# Fitting a minibinder to a DUF1857 family protein

This site asks a binder to cover nonpolar and aromatic side chains while accommodating the charged residues and exposed backbone around them. Burying the former can favor association, but burying the latter without a partner costs hydrogen bonds to water.

The target is a DUF1857 family protein from Gammaproteobacteria, or possibly one domain of it: MTDLTNEIEMPEQGFLEFEHIVQVNEPANPTSNDISRAHLWEGLVLRARSPQRFIEGIDCFSHPQNGAGFVREISAGDAHFYEDVTLEHESRVLTKTQRDKPQIHAESEASIEEPEEGYLFVRFRYRRELPDEHRAVDVGEHLKAAYVRLDTDAIKLIRVMAENNSFTALVN

The starting binder has 74 residues: PPDIEDLLFELLRLMRKNKGSSDGRELMARTFRAIAEEIKEGSSDIDPFTIILFFNLIQFFGFDFFFFFFKFIQ

Here is the predicted structure of the unmutated complex.
Amino acid sequence: MTDLTNEIEMPEQGFLEFEHIVQVNEPANPTSNDISRAHLWEGLVLRARSPQRFIEGIDCFSHPQNGAGFVREISAGDAHFYEDVTLEHESRVLTKTQRDKPQIHAESEASIEEPEEGYLFVRFRYRRELPDEHRAVDVGEHLKAAYVRLDTDAIKLIRVMAENNSFTALVN
Amino acid sequence: PPDIEDLLFELLRLMRKNKGSSDGRELMARTFRAIAEEIKEGSSDIDPFTIILFFNLIQFFGFDFFFFFFKFIQ
Repeated sequence: MTDLTNEIEMPEQGFLEFEHIVQVNEPANPTSNDISRAHLWEGLVLRARSPQRFIEGIDCFSHPQNGAGFVREISAGDAHFYEDVTLEHESRVLTKTQRDKPQIHAESEASIEEPEEGYLFVRFRYRRELPDEHRAVDVGEHLKAAYVRLDTDAIKLIRVMAENNSFTALVN
Repeated sequence: PPDIEDLLFELLRLMRKNKGSSDGRELMARTFRAIAEEIKEGSSDIDPFTIILFFNLIQFFGFDFFFFFFKFIQ
């Protein structure tokens, strides 16, 4: 269920900027299994390092960097995307497209929030180029919906991996 | 039924390789229209990454298809 309390900020000229929240744990709901913050973090890191485990039709190669991050190269057919990824342990994953490559400027953030012990959420923030001449009535709405679906599906898969203890296994 | 991901990858290849030919432009236009109609219909079966990739391709390559795409999305 989409969180209806999310507010859509007015986008800056030439950018689409928005955020949304996915609830991971609801301890008060007896029909829902909880996962640990450590398992949630392991899933978010896996998604950052190996997005091909979450999205069919892509390949990813990660290149080490000095410091708390890495560079990832994602291939989708002949399309190649290069991103700097920063990991803040058990807190957030940041991505930023490399500006010296022929690609759209895009930034993302996935942040773990725990407003009450055991109630885990992930806040996803996006800021990507969307020039005004490409702001047809529905383009921004379709993009937002697609990002929300992609993130929601990723959290569902992370929960499955945590429940099955399958983060390190090759998953079909 | 056509695989939308395959159509997107073919569109990318055509955009880079030989977008000036009459046959190439017509194939790109048909491929673009097919994808846009699927998105406009609001099909929940379309993979969300495919949707993002489609809009990224239009935006990044700056094709005159923006006017064409805008017409179909409205």

All structures and outcomes here are computed, so every statement about binding is a prediction from a modeled interface. The start cannot be placed reliably on the target. Each mutant carries two binder substitutions and is compared with the running best.

## Binder helix 3 and its neighbors

The first mutant combines P48→V and F55→V, both in helix 3, and predicted binding is weaker. One substitution frees a constrained backbone and the other removes an aromatic ring. Neither version docks convincingly, so there are no contacts to explain the decline.

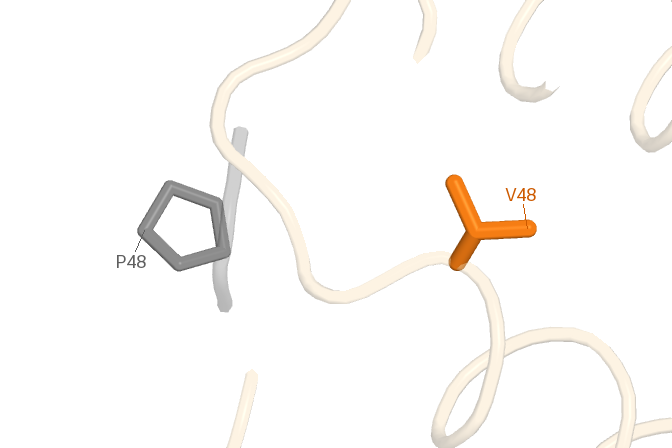
P48→V, with the old binder laid onto the new pose and no target residue near enough to draw; close-ups show old side chains in gray, new ones in orange and target residues in blue. Each close-up shows one of several predicted models, with close polar atoms joined by dashes; the text goes by what most predictions agree on, which may be fewer bonds.

With P48→S and F55→K, the model again gives weaker binding. Polar side chains serve no better here than the valines, and the binder still lacks a dependable pose. The start remains the running best.

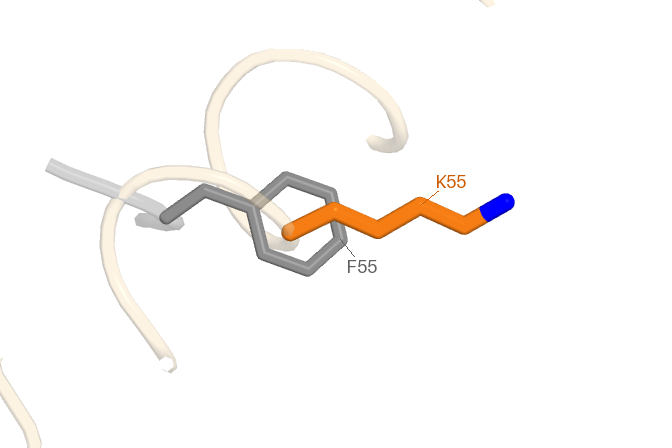
F55→K, with the old binder laid onto the new pose and no target residue within drawing range.

E5→Q in helix 1 and N56→T in helix 3 together strengthen predicted binding. A defined pose appears, in which binder Q5 hydrogen-bonds to the backbone of target E56. Binder T56 rests against target F81 and I104 and hydrogen-bonds to target R128.

Threonine's methyl and hydroxyl plausibly suit this mixed patch, while glutamine removes a negative charge near a target glutamate. Their shares cannot be separated, and both are carried forward.

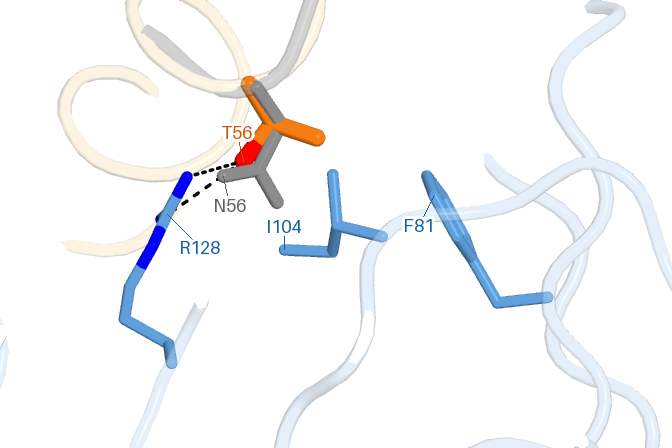
N56→T beside target F81, I104 and R128.

## Binder helix 1 and the target surface around D78

Pairing L12→A in helix 1 with F66→V in helix 4 makes predicted binding weaker. Binder L12 lies against target D78 and A79, whereas binder F66 only grazes target H134 and V139. With both shortened, the pose becomes unreliable. Leucine has the firmer contact to lose, making it the likelier cause, and the pair is discarded.

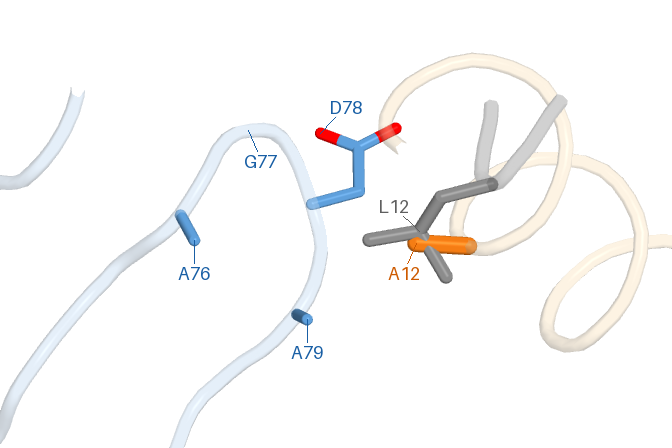
L12→A with target A76, G77, D78 and A79.

The next mutant has R16→K in helix 1 and S44→E in the loop before helix 3; its predicted binding is stronger. Like arginine, lysine lies along target D78 and hydrogen-bonds to its backbone. Binder residue 44 keeps its backbone hydrogen bond to target R149. A glutamate near that arginine may be electrostatically favorable, but the unchanged contacts do not explain the gain. This becomes the running best.

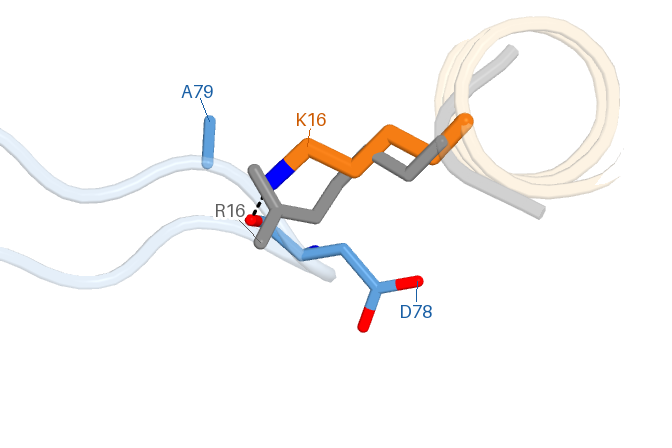
R16→K next to target D78 and A79.

Predicted binding is much weaker after F9→V in helix 1 and I58→T in helix 3. The binder's F9 ring covers target A76 and G77, but valine hardly reaches G77. Residue 58 loses its faint touch on target H134. Binder L12 also loses target D78, and binder F60 loses target Q103.

Alanine and glycine leave a shallow surface that a broad ring can cover, so losing the ring probably matters. Neither substitution is kept.

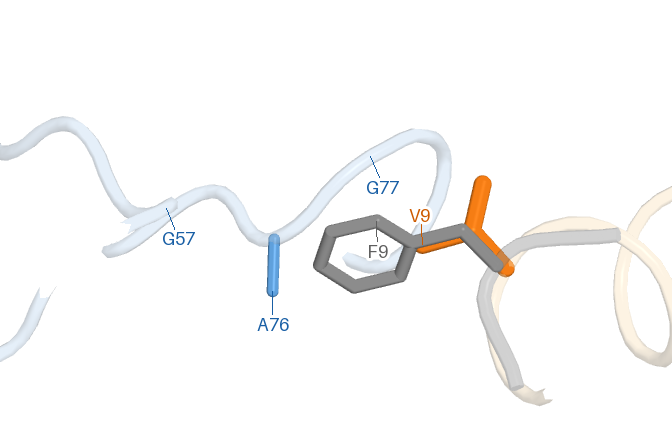
F9→V opposite target G57, A76 and G77.

K16→I and F60→W, the latter in helix 3, leave predicted binding about the same. Isoleucine still leans on target D78 but cannot make lysine's hydrogen bond. Tryptophan retains target P102, exchanges Q103 for F81 and adds a hydrogen bond to the P102 backbone. The gain and loss may cancel, or both may matter little. The running best stands.

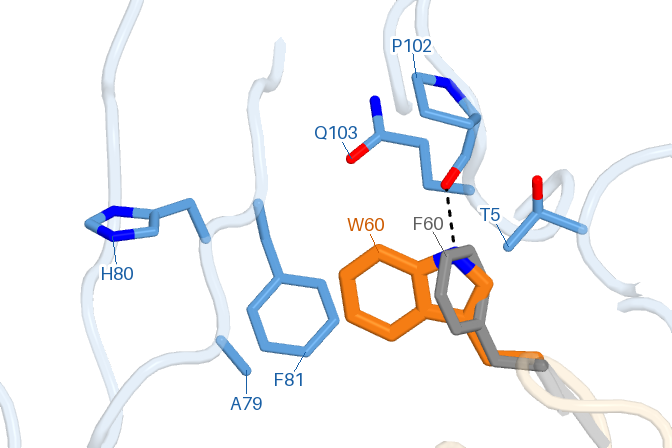
F60→W among target T5, A79, H80, F81, P102 and Q103.

## The target's helical face and the flanking loops

I39→M in helix 2 and F63→W in helix 4 yield far weaker predicted binding. Methionine keeps isoleucine's contact with target H142, and tryptophan adds target H134 to the existing contact with E133. Elsewhere, binder F60 loses target Q103. These modest changes do not account for so large a drop, though the bulkier ring may disturb how the binder sits. Both are dropped.

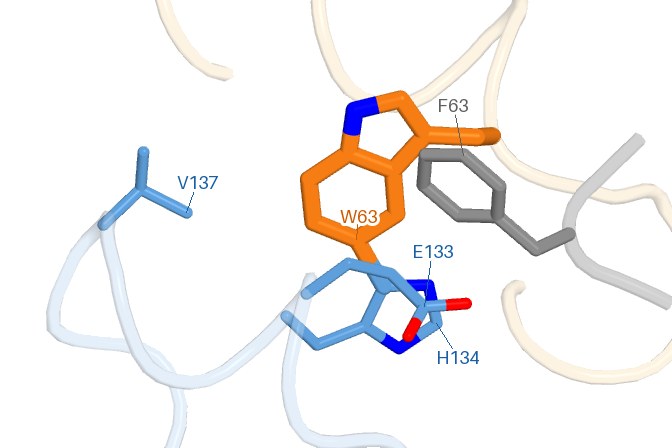
F63→W near target E133, H134 and V137.

For I52→W with F55→Y, both in helix 3, the prediction is weaker binding. Binder I52 fits against target L143, A146 and Y147. Tryptophan gives up the first two, reaches target F81 and hydrogen-bonds to Y147. Tyrosine keeps phenylalanine's contacts with target V139, H142 and L143 and adds a hydrogen bond to H142.

Binder Q59 gains target L130, but binder Q5 and E44 lose their hydrogen bonds to target E56 and R149. Extra bulk at the center may shift the binder at the expense of its edges. The pair is not retained.

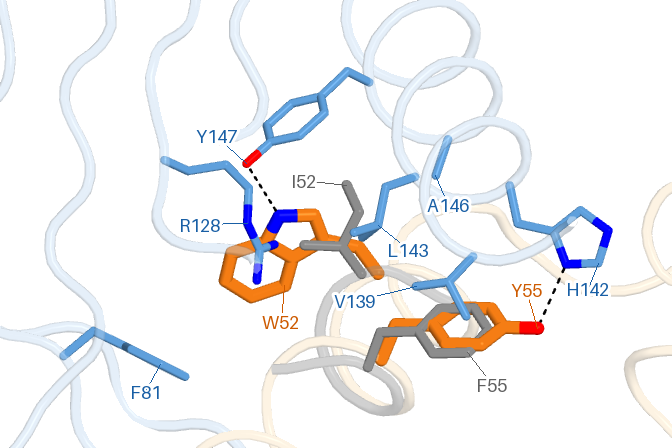
I52→W and F55→Y with target F81, R128, V139, H142, L143, A146 and Y147.

A mutant with F9→L and the loop substitution D47→E comes out weaker in predicted binding. Leucine holds target A76 but not G77, and glutamate loses aspartate's marginal contact with target R149. As with valine at position 9, binder L12 loses target D78 and binder F60 loses target Q103. The repetition suggests that hydrophobicity alone cannot replace the ring's shape, and F9 and D47 stay.

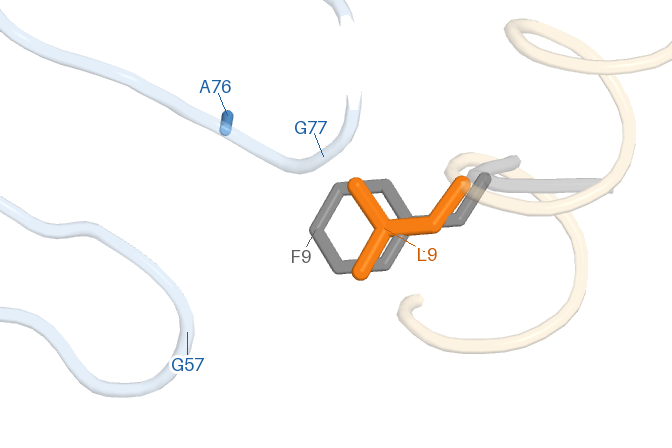
F9→L facing target G57, A76 and G77.

S43→P in the loop and F60→L in helix 3 give stronger predicted binding. Proline preserves the backbone hydrogen bond to target R149, adds contact with target H142 and may stiffen the loop. Leucine keeps target Q103 and trades P102 for I104, a reasonable aliphatic partner. Binder T56 gives up I104, and binder E44 loses its bond to R149. Either substitution could supply the net gain, and both enter the running best.

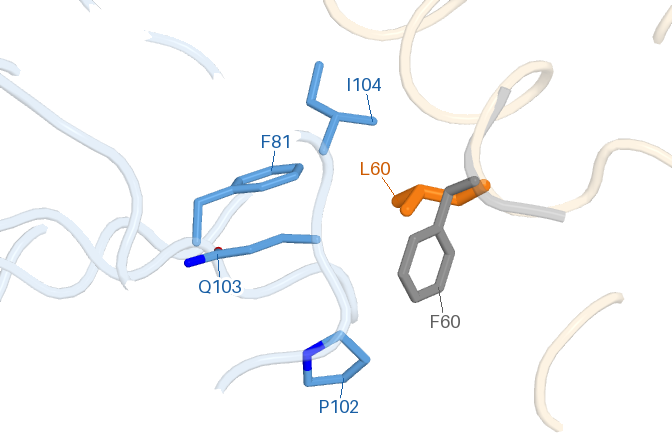
F60→L alongside target F81, P102, Q103 and I104.

## Binder helices 1 and 4

Adding L8→V in helix 1 and F66→V in helix 4 makes modeled binding stronger. Position 8 has no persistent target contact with either side chain, and valine at 66 touches target H134 as phenylalanine does. The gains lie elsewhere: binder E44 recovers its backbone bond to target R149, and binder F69 settles on target V137.

Smaller side chains may let the helices seat differently. Both are kept, and the tolerance of V66 here further implicates L12→A in the earlier loss, although the background has changed.

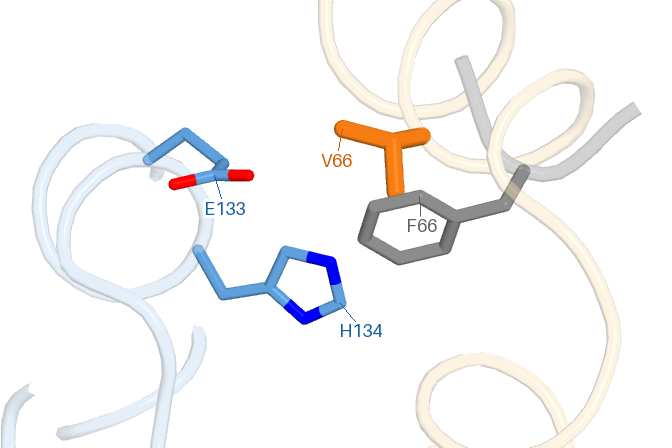
F66→V beside target E133 and H134.

## The interface margins and central helix

When F9→H is combined with I39→L, predicted binding is far weaker. Histidine only brushes target G57, A76 and G77, leucine loosens the contact with target H142, and binder F69 loses target V137. A smaller, polar ring seems a poor cover for the shallow patch, though position 39 could also contribute. The running best is unchanged.

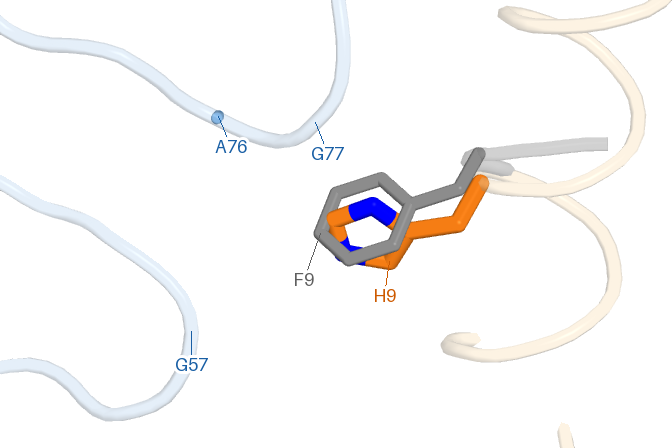
F9→H near target G57, A76 and G77.

R13→K in helix 1 and I52→T in helix 3 weaken predicted binding sharply, and no reliable pose remains. Binder R13 makes only a glancing contact with target D78, whereas binder I52 sits against target L143, A146 and Y147. Putting a shorter, hydroxyl-bearing side chain on that nonpolar patch is the more plausible cause. The mutant is set aside.

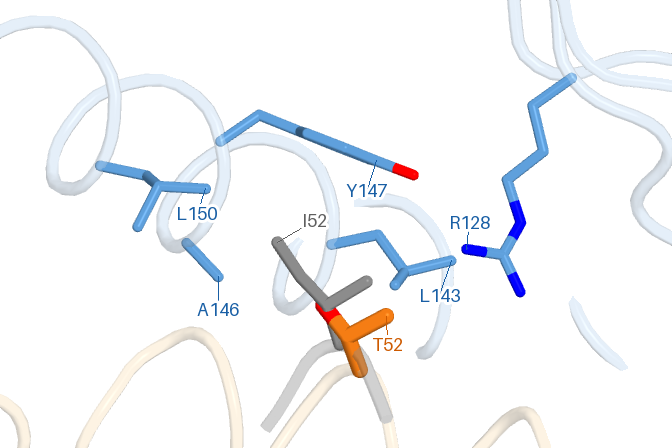
I52→T, with the mutant laid onto the earlier design's pose, beside target R128, L143, A146, Y147 and L150.

With K17→Y in helix 1 and Q59→V in helix 3, much weaker binding is predicted, and the placement becomes uncertain. Binder K17 has no regular target partner. Binder Q59 lies against target I104 and P131 while hydrogen-bonding to R128 and the E129 backbone. Valine has neither that reach nor an amide, which probably explains the loss. Neither substitution is adopted.

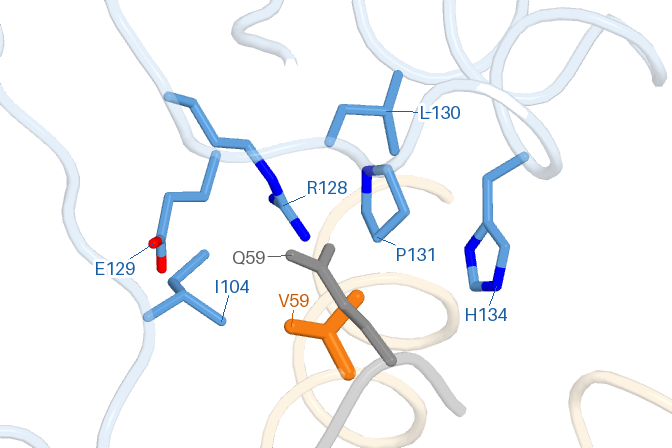
Q59→V, with the mutant laid onto the earlier design's pose, among target I104, R128, E129, L130, P131 and H134.

## What the target asks of a binder

The best design overall carries E5→Q, L8→V, R16→K, S43→P, S44→E, N56→T, F60→L and F66→V. It has a confidently modeled interface and far stronger predicted binding than the start.

Its sequence is: PPDIQDLVFELLRLMKKNKGSSDGRELMARTFRAIAEEIKEGPEDIDPFTIILFFTLIQLFGFDFVFFFFKFIQ

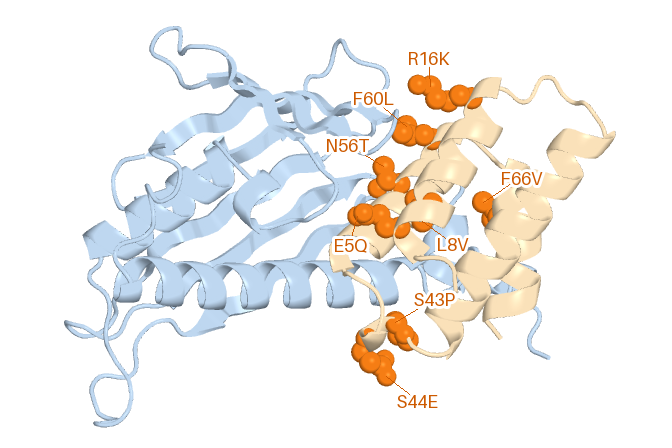
The final complex, with the target in pale blue, the binder in pale orange and side chains that differ from the start as orange spheres.

Because substitutions come in pairs, preferences at single positions remain inferences. The predictions favor a mostly nonpolar helix 3, with binder P48, I51, I52 and F55 covering the target helix from V139 to L150, and binder F49 and L53 meeting target A76. Position 52 appears to need a medium-sized aliphatic side chain, and leucine suits position 60. Binder T56 and Q59 supply polar partners for target R128.

Around this center, the predictions favor phenylalanine at binder position 9 over target A76 and G77, leucine at 12 against target D78 and A79, and isoleucine at 39 against target H142. Binder Q5 and K16 bond to target backbone, the loop backbone at 43, 44 and 46 engages target R149, and binder F69 and F70 cover target V137.

The modeled outcomes argue against shrinking F9, L12 or Q59, making position 52 polar or bulky, and adding bulk at 63. An extra hydrogen bond is not enough to recommend a substitution, particularly when contacts elsewhere are lost with it.